# A nanobody against an archaeal KEOPS subunit

## Target and site

The target was a subunit of the KEOPS complex from Candidatus Thermoplasmatota, or possibly one domain of that subunit. The binder was a 125-residue nanobody (VHH), numbered here sequentially along its chain rather than by an antibody scheme.

Target sequence: MRSAVIEIEFEERKDLDIIFRSVKPEVEKEIPKTKVSIEKIDNKMMILRIESKDTSSLRAACNSFLRWIETARSVKEVIEVEDN

Starting nanobody: QVQLVESGGGSVQAGGSLRLSCAASGQTSNIAVMGWFRQAPGKEREGVAALSTDGDWIYYADSVKGRFTVSLDNAKNTVYLQMNSLKPEDTALYYCAASTIYQRNQYEPEDYNYWGQGTQVTVSA

The two are predicted to dock like this:
């Protein structure tokens, strides 16, 4: 399993809520080999967690989700790769 | 910190109805999903119904579809479970649950990080 954690910081809660709601339909889609979750923290941060069976699936999912949230005001990313 | 308090449990005869309520208090603004689980004696806790707090997603277990309705009053931070056409096999301890995390297939106990104390529902033949 390979995984990534993407943290996105917003200046205003309103922008957080809009982006969070916009991403939810994509989280509901069945994505082969991949699990995705999103979470809101402290009225200003969204955390996107992606787990994929292999690196190519992880890269594709990360790129897809980042493309959809690319207009976020302030983006902070932490990408972790796990081999176990 | 989120606290969940259930009410509305009780005993009814088969074919009857009950309405469960669950009020959320504390830091409720980041709750993404609220729902109901149940546990019958000797069985594992199972998902019954859940919904996202913005209304875009609703889940029902196959065993309750068409009989149970989950709904949310955002102004009161209260989720409801209307249970109609009750059967003896619906007898269980019913738990309210909430999560700050949103994901697909959110119907396992491990997917929820806040829990109520449970309210007993007993359906007699």
């Amino acid at each position: 399993m390979r995984s990534a954690v993407i943290e996105i910081e917003f200046e205003e809660r309103k922008d957080l809520d809009i982006i969070f709601r916009s991403v939810k339909p994509e989280v509901e889609k069945e994505i082969p080999k991949t699990k995705v979750s999103i979470e809101k923290i402290d009225n200003k941060m969204m955390i996107l967690r992606i787990e994929s069976k292999d690196t190519s699936s992880l890269r594709a999912a990360c790129n897809s989700f980042l493309r959809w949230i690319e207009t976020a005001r302030s983006v902070k990313e932490v990408i972790e790769v796990e081999d176990n | 910190q989120v606290q969940l308090v259930e009410s509305g449990g009780g005993s009814v005869q088969a074919g009857g109805s009950l309405r469960l309520s669950c009020a959320a208090s504390g830091q409720t603004s980041n709750i993404a999903v609220m729902g109901w689980f149940r546990q019958a004696p000797g069985k594992e806790r199972e998902g019954v119904a859940a919904l996202s707090t913005d209304g875009d997603w609703i889940y029902y277990a196959d065993s309750v579809k068409g009989r149970f309705t989950v709904s949310l009053d955002n102004a009161k931070n209260t989720v409801y479970l209307q249970m109609n056409s009750l059967k003896p096999e619906d007898t269980a301890l019913y738990y309210c649950a909430a999560s700050t995390i949103y994901q697909r297939n959110q119907y396992e106990p491990e997917d929820y990080n806040y829990w109520g104390q449970g309210t007993q529902v007993t359906v007699s033949a």

The site comprised a helical face bearing the target's Arg13, Phe20, Arg21, Lys24, Val27 and Glu28, a strand from Val36 to Ile41, and adjoining loop residues, including Glu30 and Asp42. Initially, the nanobody's CDR1 met Arg13 and Lys40, CDR2 met Arg21 and Lys24, and CDR3 spanned helix and strand. All structures and mutational effects were computed, not measured. Each round introduced nanobody mutations into the best design so far.

## CDR3 and CDR1 at the target's loops

In round 1, Arg104Leu was predicted to be highly detrimental to binding. The nanobody's Arg104 had rested against the target's Glu28 and Glu30, whereas the variant could not be placed reliably. Leucine probably suited this acidic patch poorly, having neither charge nor hydrogen-bonding groups.

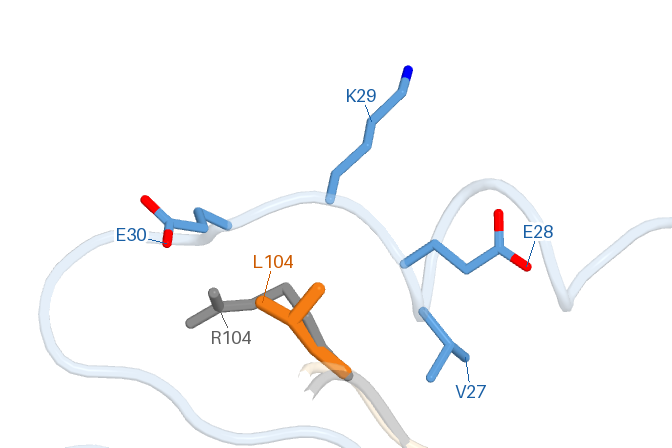
Arg104Leu beside Val27, Glu28, Lys29 and Glu30, with the old side chain in gray, the new one in orange and target residues in blue. Each close-up shows one of several predicted models, with close polar atoms joined by dashes; some don't hold up in repeat predictions, and the text doesn't count them.

In round 2, Asn30Ser/Arg104Gly seemed, in the model, to hurt binding severely. The nanobody's Asn30 had hydrogen-bonded to the target's Arg13 and lain against Lys40. Serine shortened that side chain, and glycine removed the one facing the acidic patch. No dependable pose emerged, and the two effects could not be separated.

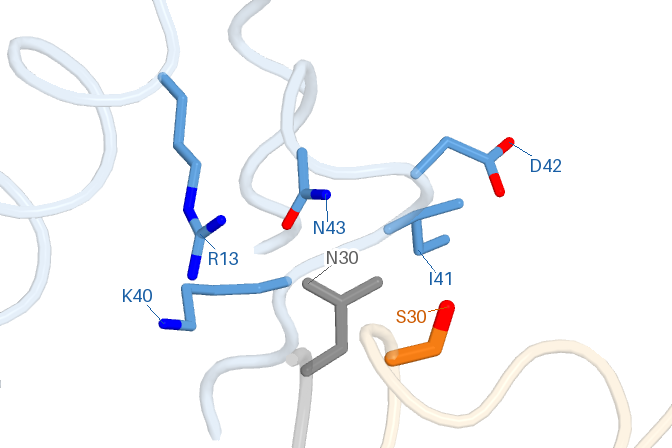
Asn30Ser near the target's Arg13, Lys40, Ile41, Asp42 and Asn43.

## CDR2 and the flanks of CDR3

Introduced in round 3, Thr53Ser produced essentially no change in predicted binding. Neither residue made a stable target contact at this CDR2 position, which may explain why losing a methyl group mattered little. Thr53 was retained.

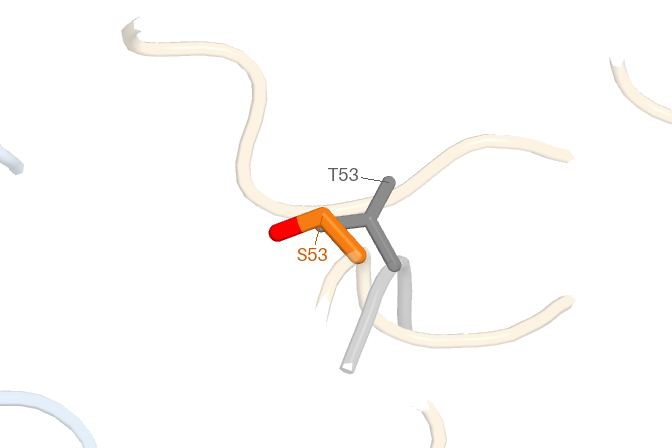
Thr53Ser, with no target residue near enough to be drawn.

With Asn113Gln in round 4, the best design so far was outperformed in predicted binding, and the mutation was adopted. Asn113 in CDR3 had no stable target contact, while the longer glutamine just grazed the target's Glu39. The nanobody's Ala32 also came to rest against the target's Phe20, so the gain may have reflected a small adjustment in fit.

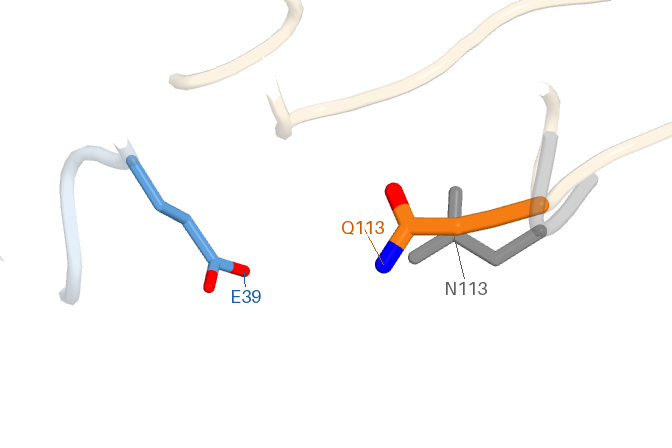
Asn113Gln near the target's Glu39.

According to the prediction for round 5, Glu108Arg made the nanobody better at holding the target, and it was carried forward. Neither side chain engaged the target consistently, so contacts did not explain the gain. The charge reversal might have acted at a distance or on the shape of CDR3.

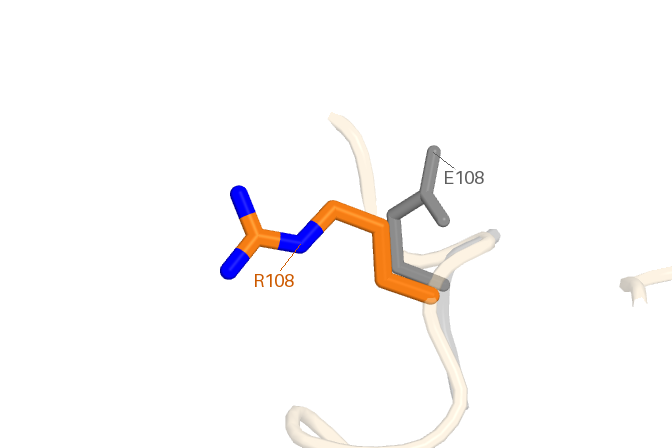
Glu108Arg, with no target residue within drawing range.

## The loops across the helix and strand

The Ser52Trp/Arg104His variant of round 6 was predicted to bind much less strongly than the best design so far. By this stage, Arg104 formed a salt bridge with the target's Glu30 and a hydrogen bond to the Glu28 backbone. Histidine, usually uncharged, kept the backbone bond but replaced the salt bridge with a hydrogen bond. In CDR2, Ser52 had hydrogen-bonded to the target's Lys24, whereas tryptophan pressed against Lys24 and Glu28.

Elsewhere, the nanobody's Asp56 gained a salt bridge to Lys24 and its Tyr102 reached Phe20, but CDR1 lost its contacts with Arg13 and Lys40, and Arg108 approached the target's like-charged Lys35. Either mutation could have caused this rearrangement.

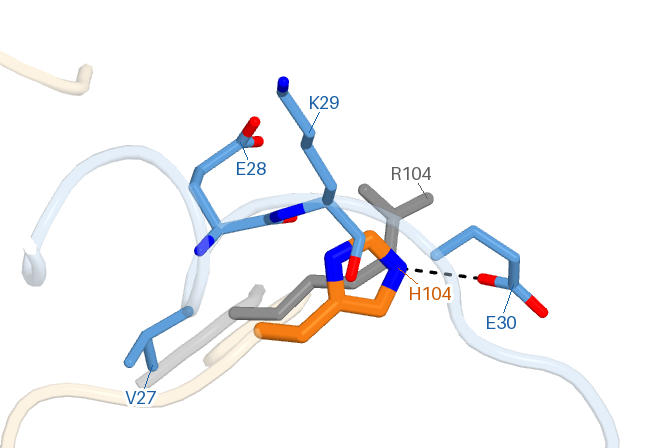
Arg104His beside the target's Val27, Glu28, Lys29 and Glu30.

For predicted binding, Arg104Asn in round 7 was strongly detrimental and left the pose uncertain. Asparagine is polar but short and neutral, so it could not reproduce arginine's salt bridge to the target's Glu30. Together with the leucine result, this suggested a need for reach and positive charge.

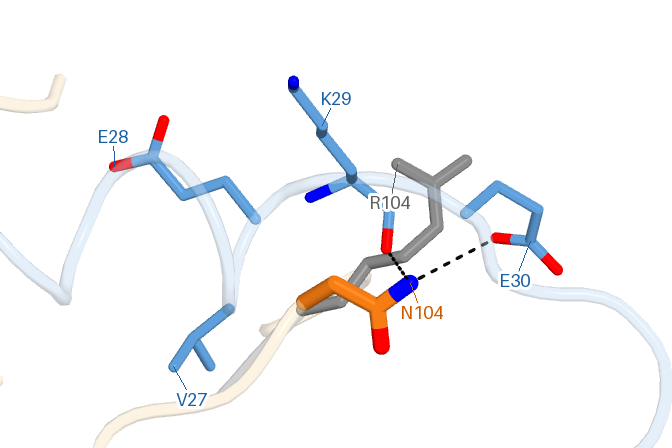
Arg104Asn next to the target's Val27, Glu28, Lys29 and Glu30.

In round 8, Ser29Asp/Tyr102Asp appeared to hurt modelled binding greatly, and no reliable complex was obtained. The nanobody's Ser29 had bonded to the target's Arg13 through its backbone. Tyr102 had nestled among the target's Lys24, Val27, Glu28 and Ile38, hydrogen-bonding to Glu28 and pairing backbone to backbone with Ile38. Aspartate there removed the ring and would have put negative charge near Glu28, although its effect was not isolated.

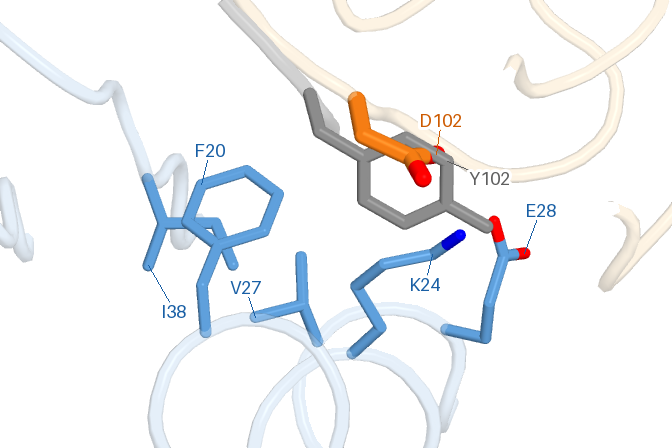
Tyr102Asp, superposed on the earlier design's pose, with the target's Phe20, Lys24, Val27, Glu28 and Ile38.

Introduced in round 9, Ser29Arg/Tyr102Gly produced a large loss in predicted binding, with no trustworthy pose. Glycine would have vacated the space between the target's helix and strand, while arginine might have been repelled by the target's Arg13. Both Ser29 mutations had accompanied loss of the tyrosine, so the preference at position 29 remained unknown.

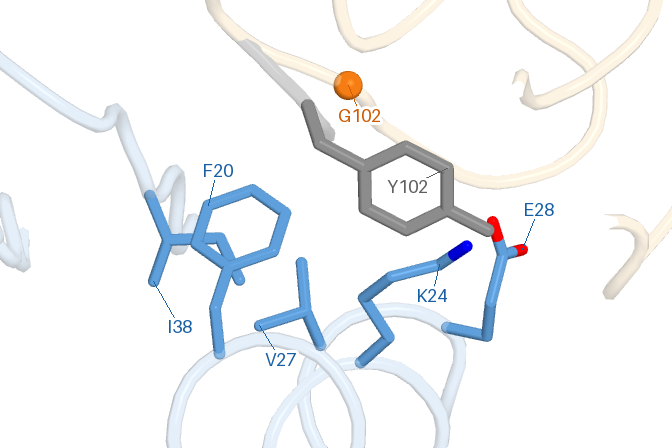
Tyr102Gly, overlaid on the earlier design's pose, with the target's Phe20, Lys24, Val27, Glu28 and Ile38.

Against Thr100Phe/Arg104Ile in round 10, the best design so far remained by far the better predicted binder. The nanobody's Thr100 had touched and hydrogen-bonded to the target's Glu39, and phenylalanine lacks the hydroxyl for that bond. The variant's placement was unresolved, but given the earlier single mutations, losing Arg104 may have been sufficient.

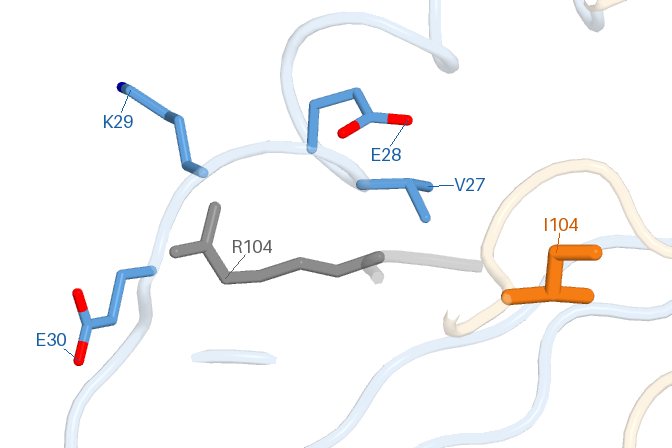
Arg104Ile, superposed on the earlier design's pose, with the target's Val27, Glu28, Lys29 and Glu30.

According to the prediction for round 11, Asn30Asp made the nanobody worse at holding the target. The hydrogen bond to the target's Arg13 became a salt bridge, contacts with Lys40 and the Asp42 backbone persisted, and the nanobody's Ser29 gained a hydrogen bond to the target's Asn43. These contacts did not account for the loss, though placing a carboxylate near Asp42 may have carried a cost.

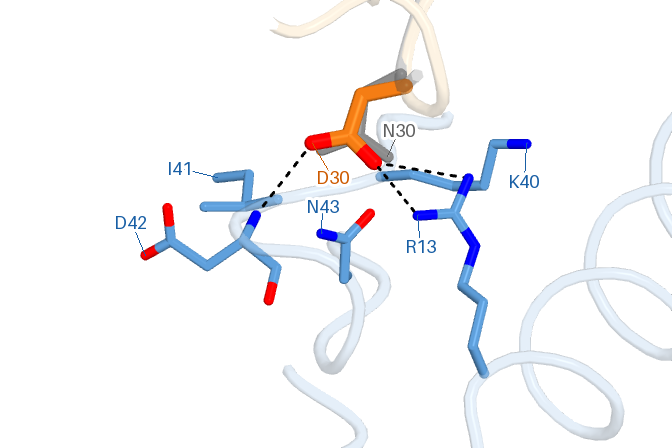
Asn30Asp near the target's Arg13, Lys40, Ile41, Asp42 and Asn43.

The Tyr102Asn variant of round 12 was expected to bind far less strongly than the best design so far, and its position on the target was uncertain. Asparagine could in principle still pair with the backbone of the target's Ile38. This single mutation therefore pointed to the tyrosine side chain, whose ring lay between helix and strand and whose hydroxyl could reach Glu28.

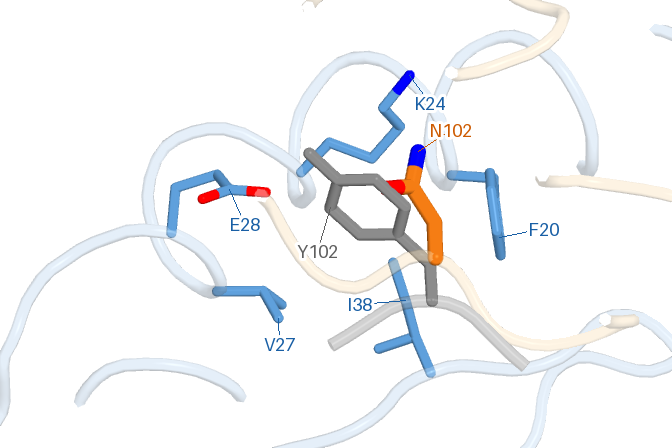
Tyr102Asn, overlaid on the earlier design's pose, with the target's Phe20, Lys24, Val27, Glu28 and Ile38.

## CDR2 at the helix and CDR3 along the strand

In round 13, Ser52Gly/Gln103Lys was predicted to be beneficial to binding, and both mutations were kept. Glycine gave up serine's hydrogen bond to the target's Lys24, while lysine lay against the target's Ser37 as glutamine had. The nanobody's Asp56 switched its salt bridge from Arg21 to Lys24, its Asn30 gained a hydrogen bond to the Lys40 backbone, and its Ala32 left Phe20. Removing the serine may have opened Lys24 to Asp56, but neither mutation was tested alone.

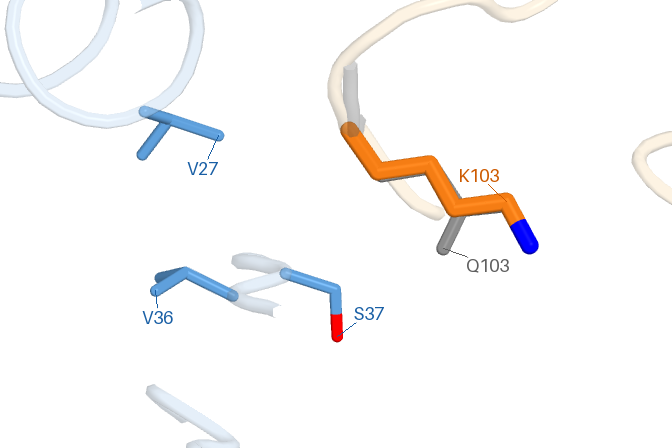
Gln103Lys beside the target's Val27, Val36 and Ser37.

In round 14, Asp56Ala seemed to hurt computed binding substantially. Aspartate's salt bridge to the target's Lys24 disappeared, and alanine made no stable contact in its place. The bond from the nanobody's Asn30 to the Lys40 backbone was also lost, suggesting that the charge pair helped seat the wider interface.

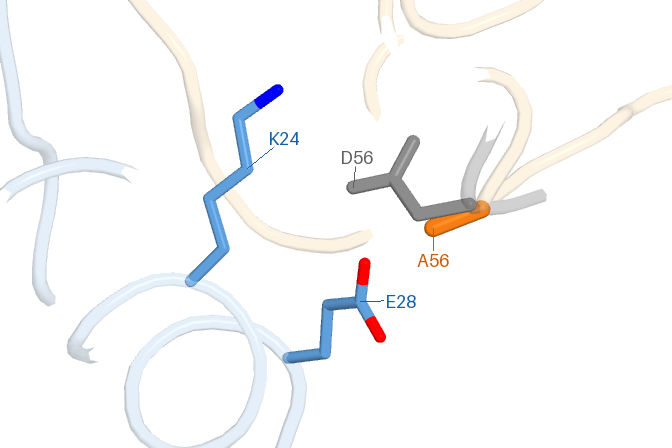
Asp56Ala near the target's Lys24 and Glu28.

Introduced in round 15, Asp54Asn produced a large drop in predicted binding. The nanobody's Asp54 had rested against the target's Arg21 and formed a salt bridge with Lys24, whereas asparagine retained only a hydrogen bond to Lys24. Because the two side chains are similar in size, the lost charge was the likely cause.

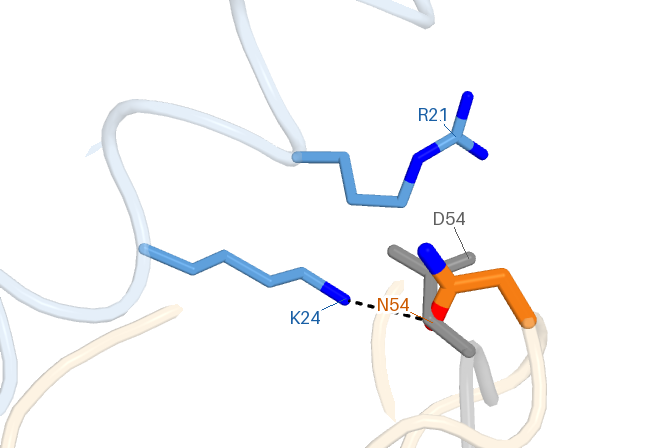
Asp54Asn beside the target's Arg21 and Lys24.

Compared with Asp54Gln/Thr100Asn in round 16, the best design so far stayed the better predicted binder. Gln54 also reduced the salt bridge with the target's Lys24 to a hydrogen bond, and Asn100 touched the target's Glu39 without threonine's hydrogen bond. The loss was smaller than with Asp54Asn, perhaps because glutamine preserved the Arg21 contact, although the paired change left this uncertain.

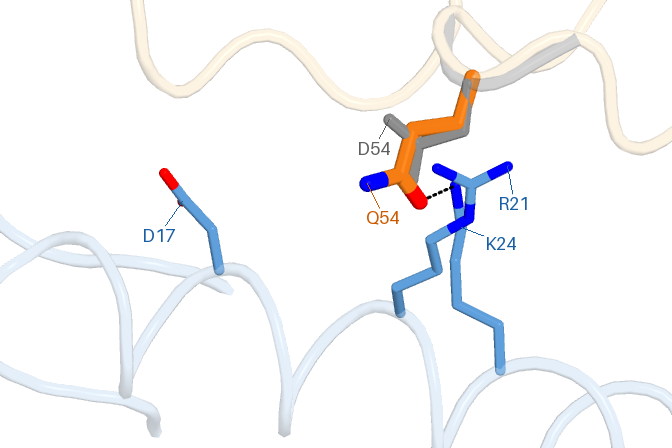
Asp54Gln near the target's Asp17, Arg21 and Lys24.

According to the prediction for round 17, Asp54Thr/Thr100Arg made the nanobody much worse at holding the target, and no pose could be assigned with confidence. Threonine again removed the negative charge facing the target's Lys24. Arginine might have paired with the target's Glu39, but any such benefit did not rescue the variant, and its bulk could have interfered.

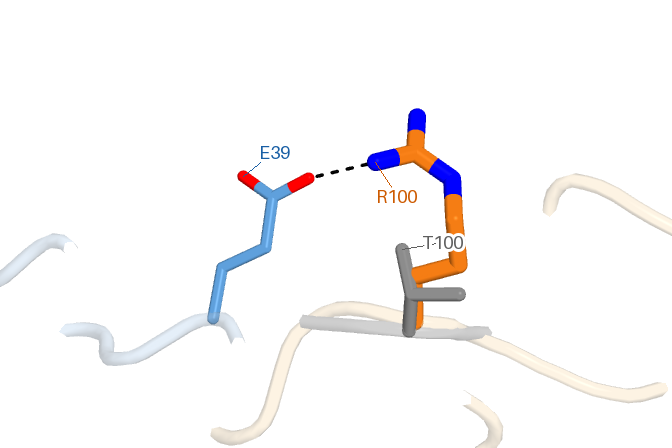
Thr100Arg beside the target's Glu39.

The Ile101Leu/Lys103Glu variant of round 18 was predicted to bind far less strongly than the best design so far, with no reliable placement. The nanobody's Ile101 and Lys103 had lain against the target's Glu39 and Ser37, respectively. Altered branching or reversed charge on either side of Tyr102 may have disturbed its pairing with the strand, but the contributions were not separable.

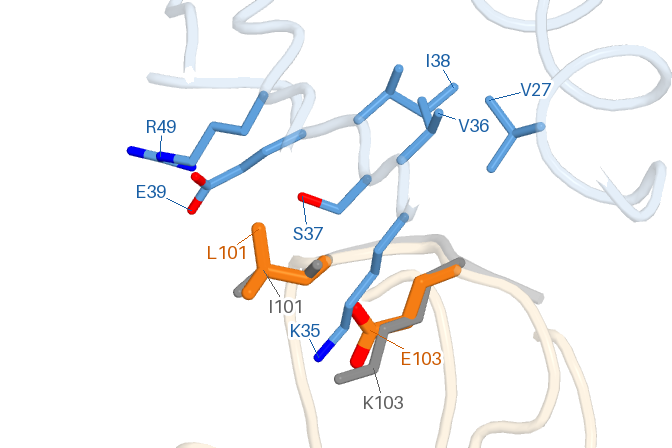
Ile101Leu/Lys103Glu with the target's Val27, Lys35, Val36, Ser37, Ile38, Glu39 and Arg49.

## What the target favored

The best design overall was that of round 13, carrying Ser52Gly/Gln103Lys/Glu108Arg/Asn113Gln. It was predicted to bind far better than the starting nanobody, through a confidently modelled interface that also included a hydrogen bond from its Trp57 to the target's Glu28.

Final nanobody: QVQLVESGGGSVQAGGSLRLSCAASGQTSNIAVMGWFRQAPGKEREGVAALGTDGDWIYYADSVKGRFTVSLDNAKNTVYLQMNSLKPEDTALYYCAASTIYKRNQYRPEDYQYWGQGTQVTVSA

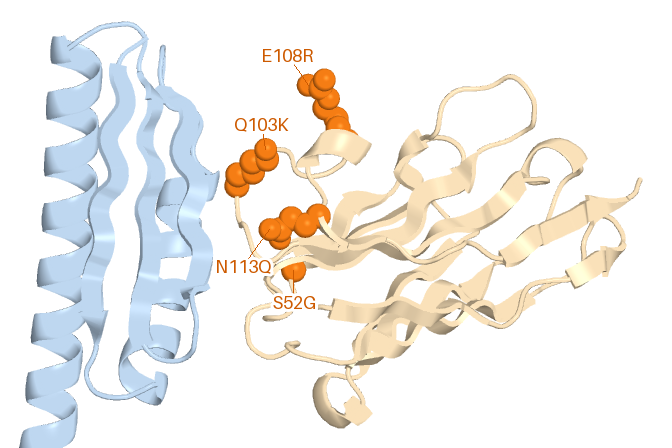
The final complex, with the target in pale blue, the nanobody in pale orange and side chains that differ from the start as orange spheres.

The predictions favored an interface carried by CDR3 and CDR2. They favored tyrosine at nanobody position 102, set between the target's helix and strand, and a long, positive arginine at 104, facing Glu28 and Glu30. At 54 and 56, they favored negatively charged aspartates paired with the target's Lys24. In CDR1, neutral Asn30 was preferred to aspartate. Thr100 and Ile101 against the target's Glu39, Lys103 against Ser37, and Gly52 had weaker support, having been varied only in pairs. Arg108 and Gln113 each improved predicted binding despite little or no direct contact.

The changes to avoid, on these predictions, were replacing Tyr102 with a small residue, exchanging Arg104 for a shorter, uncharged one, and neutralizing Asp54 or Asp56. Where a salt bridge to Lys24 or Glu30 gave way to a plain hydrogen bond, the variant was predicted to bind less well.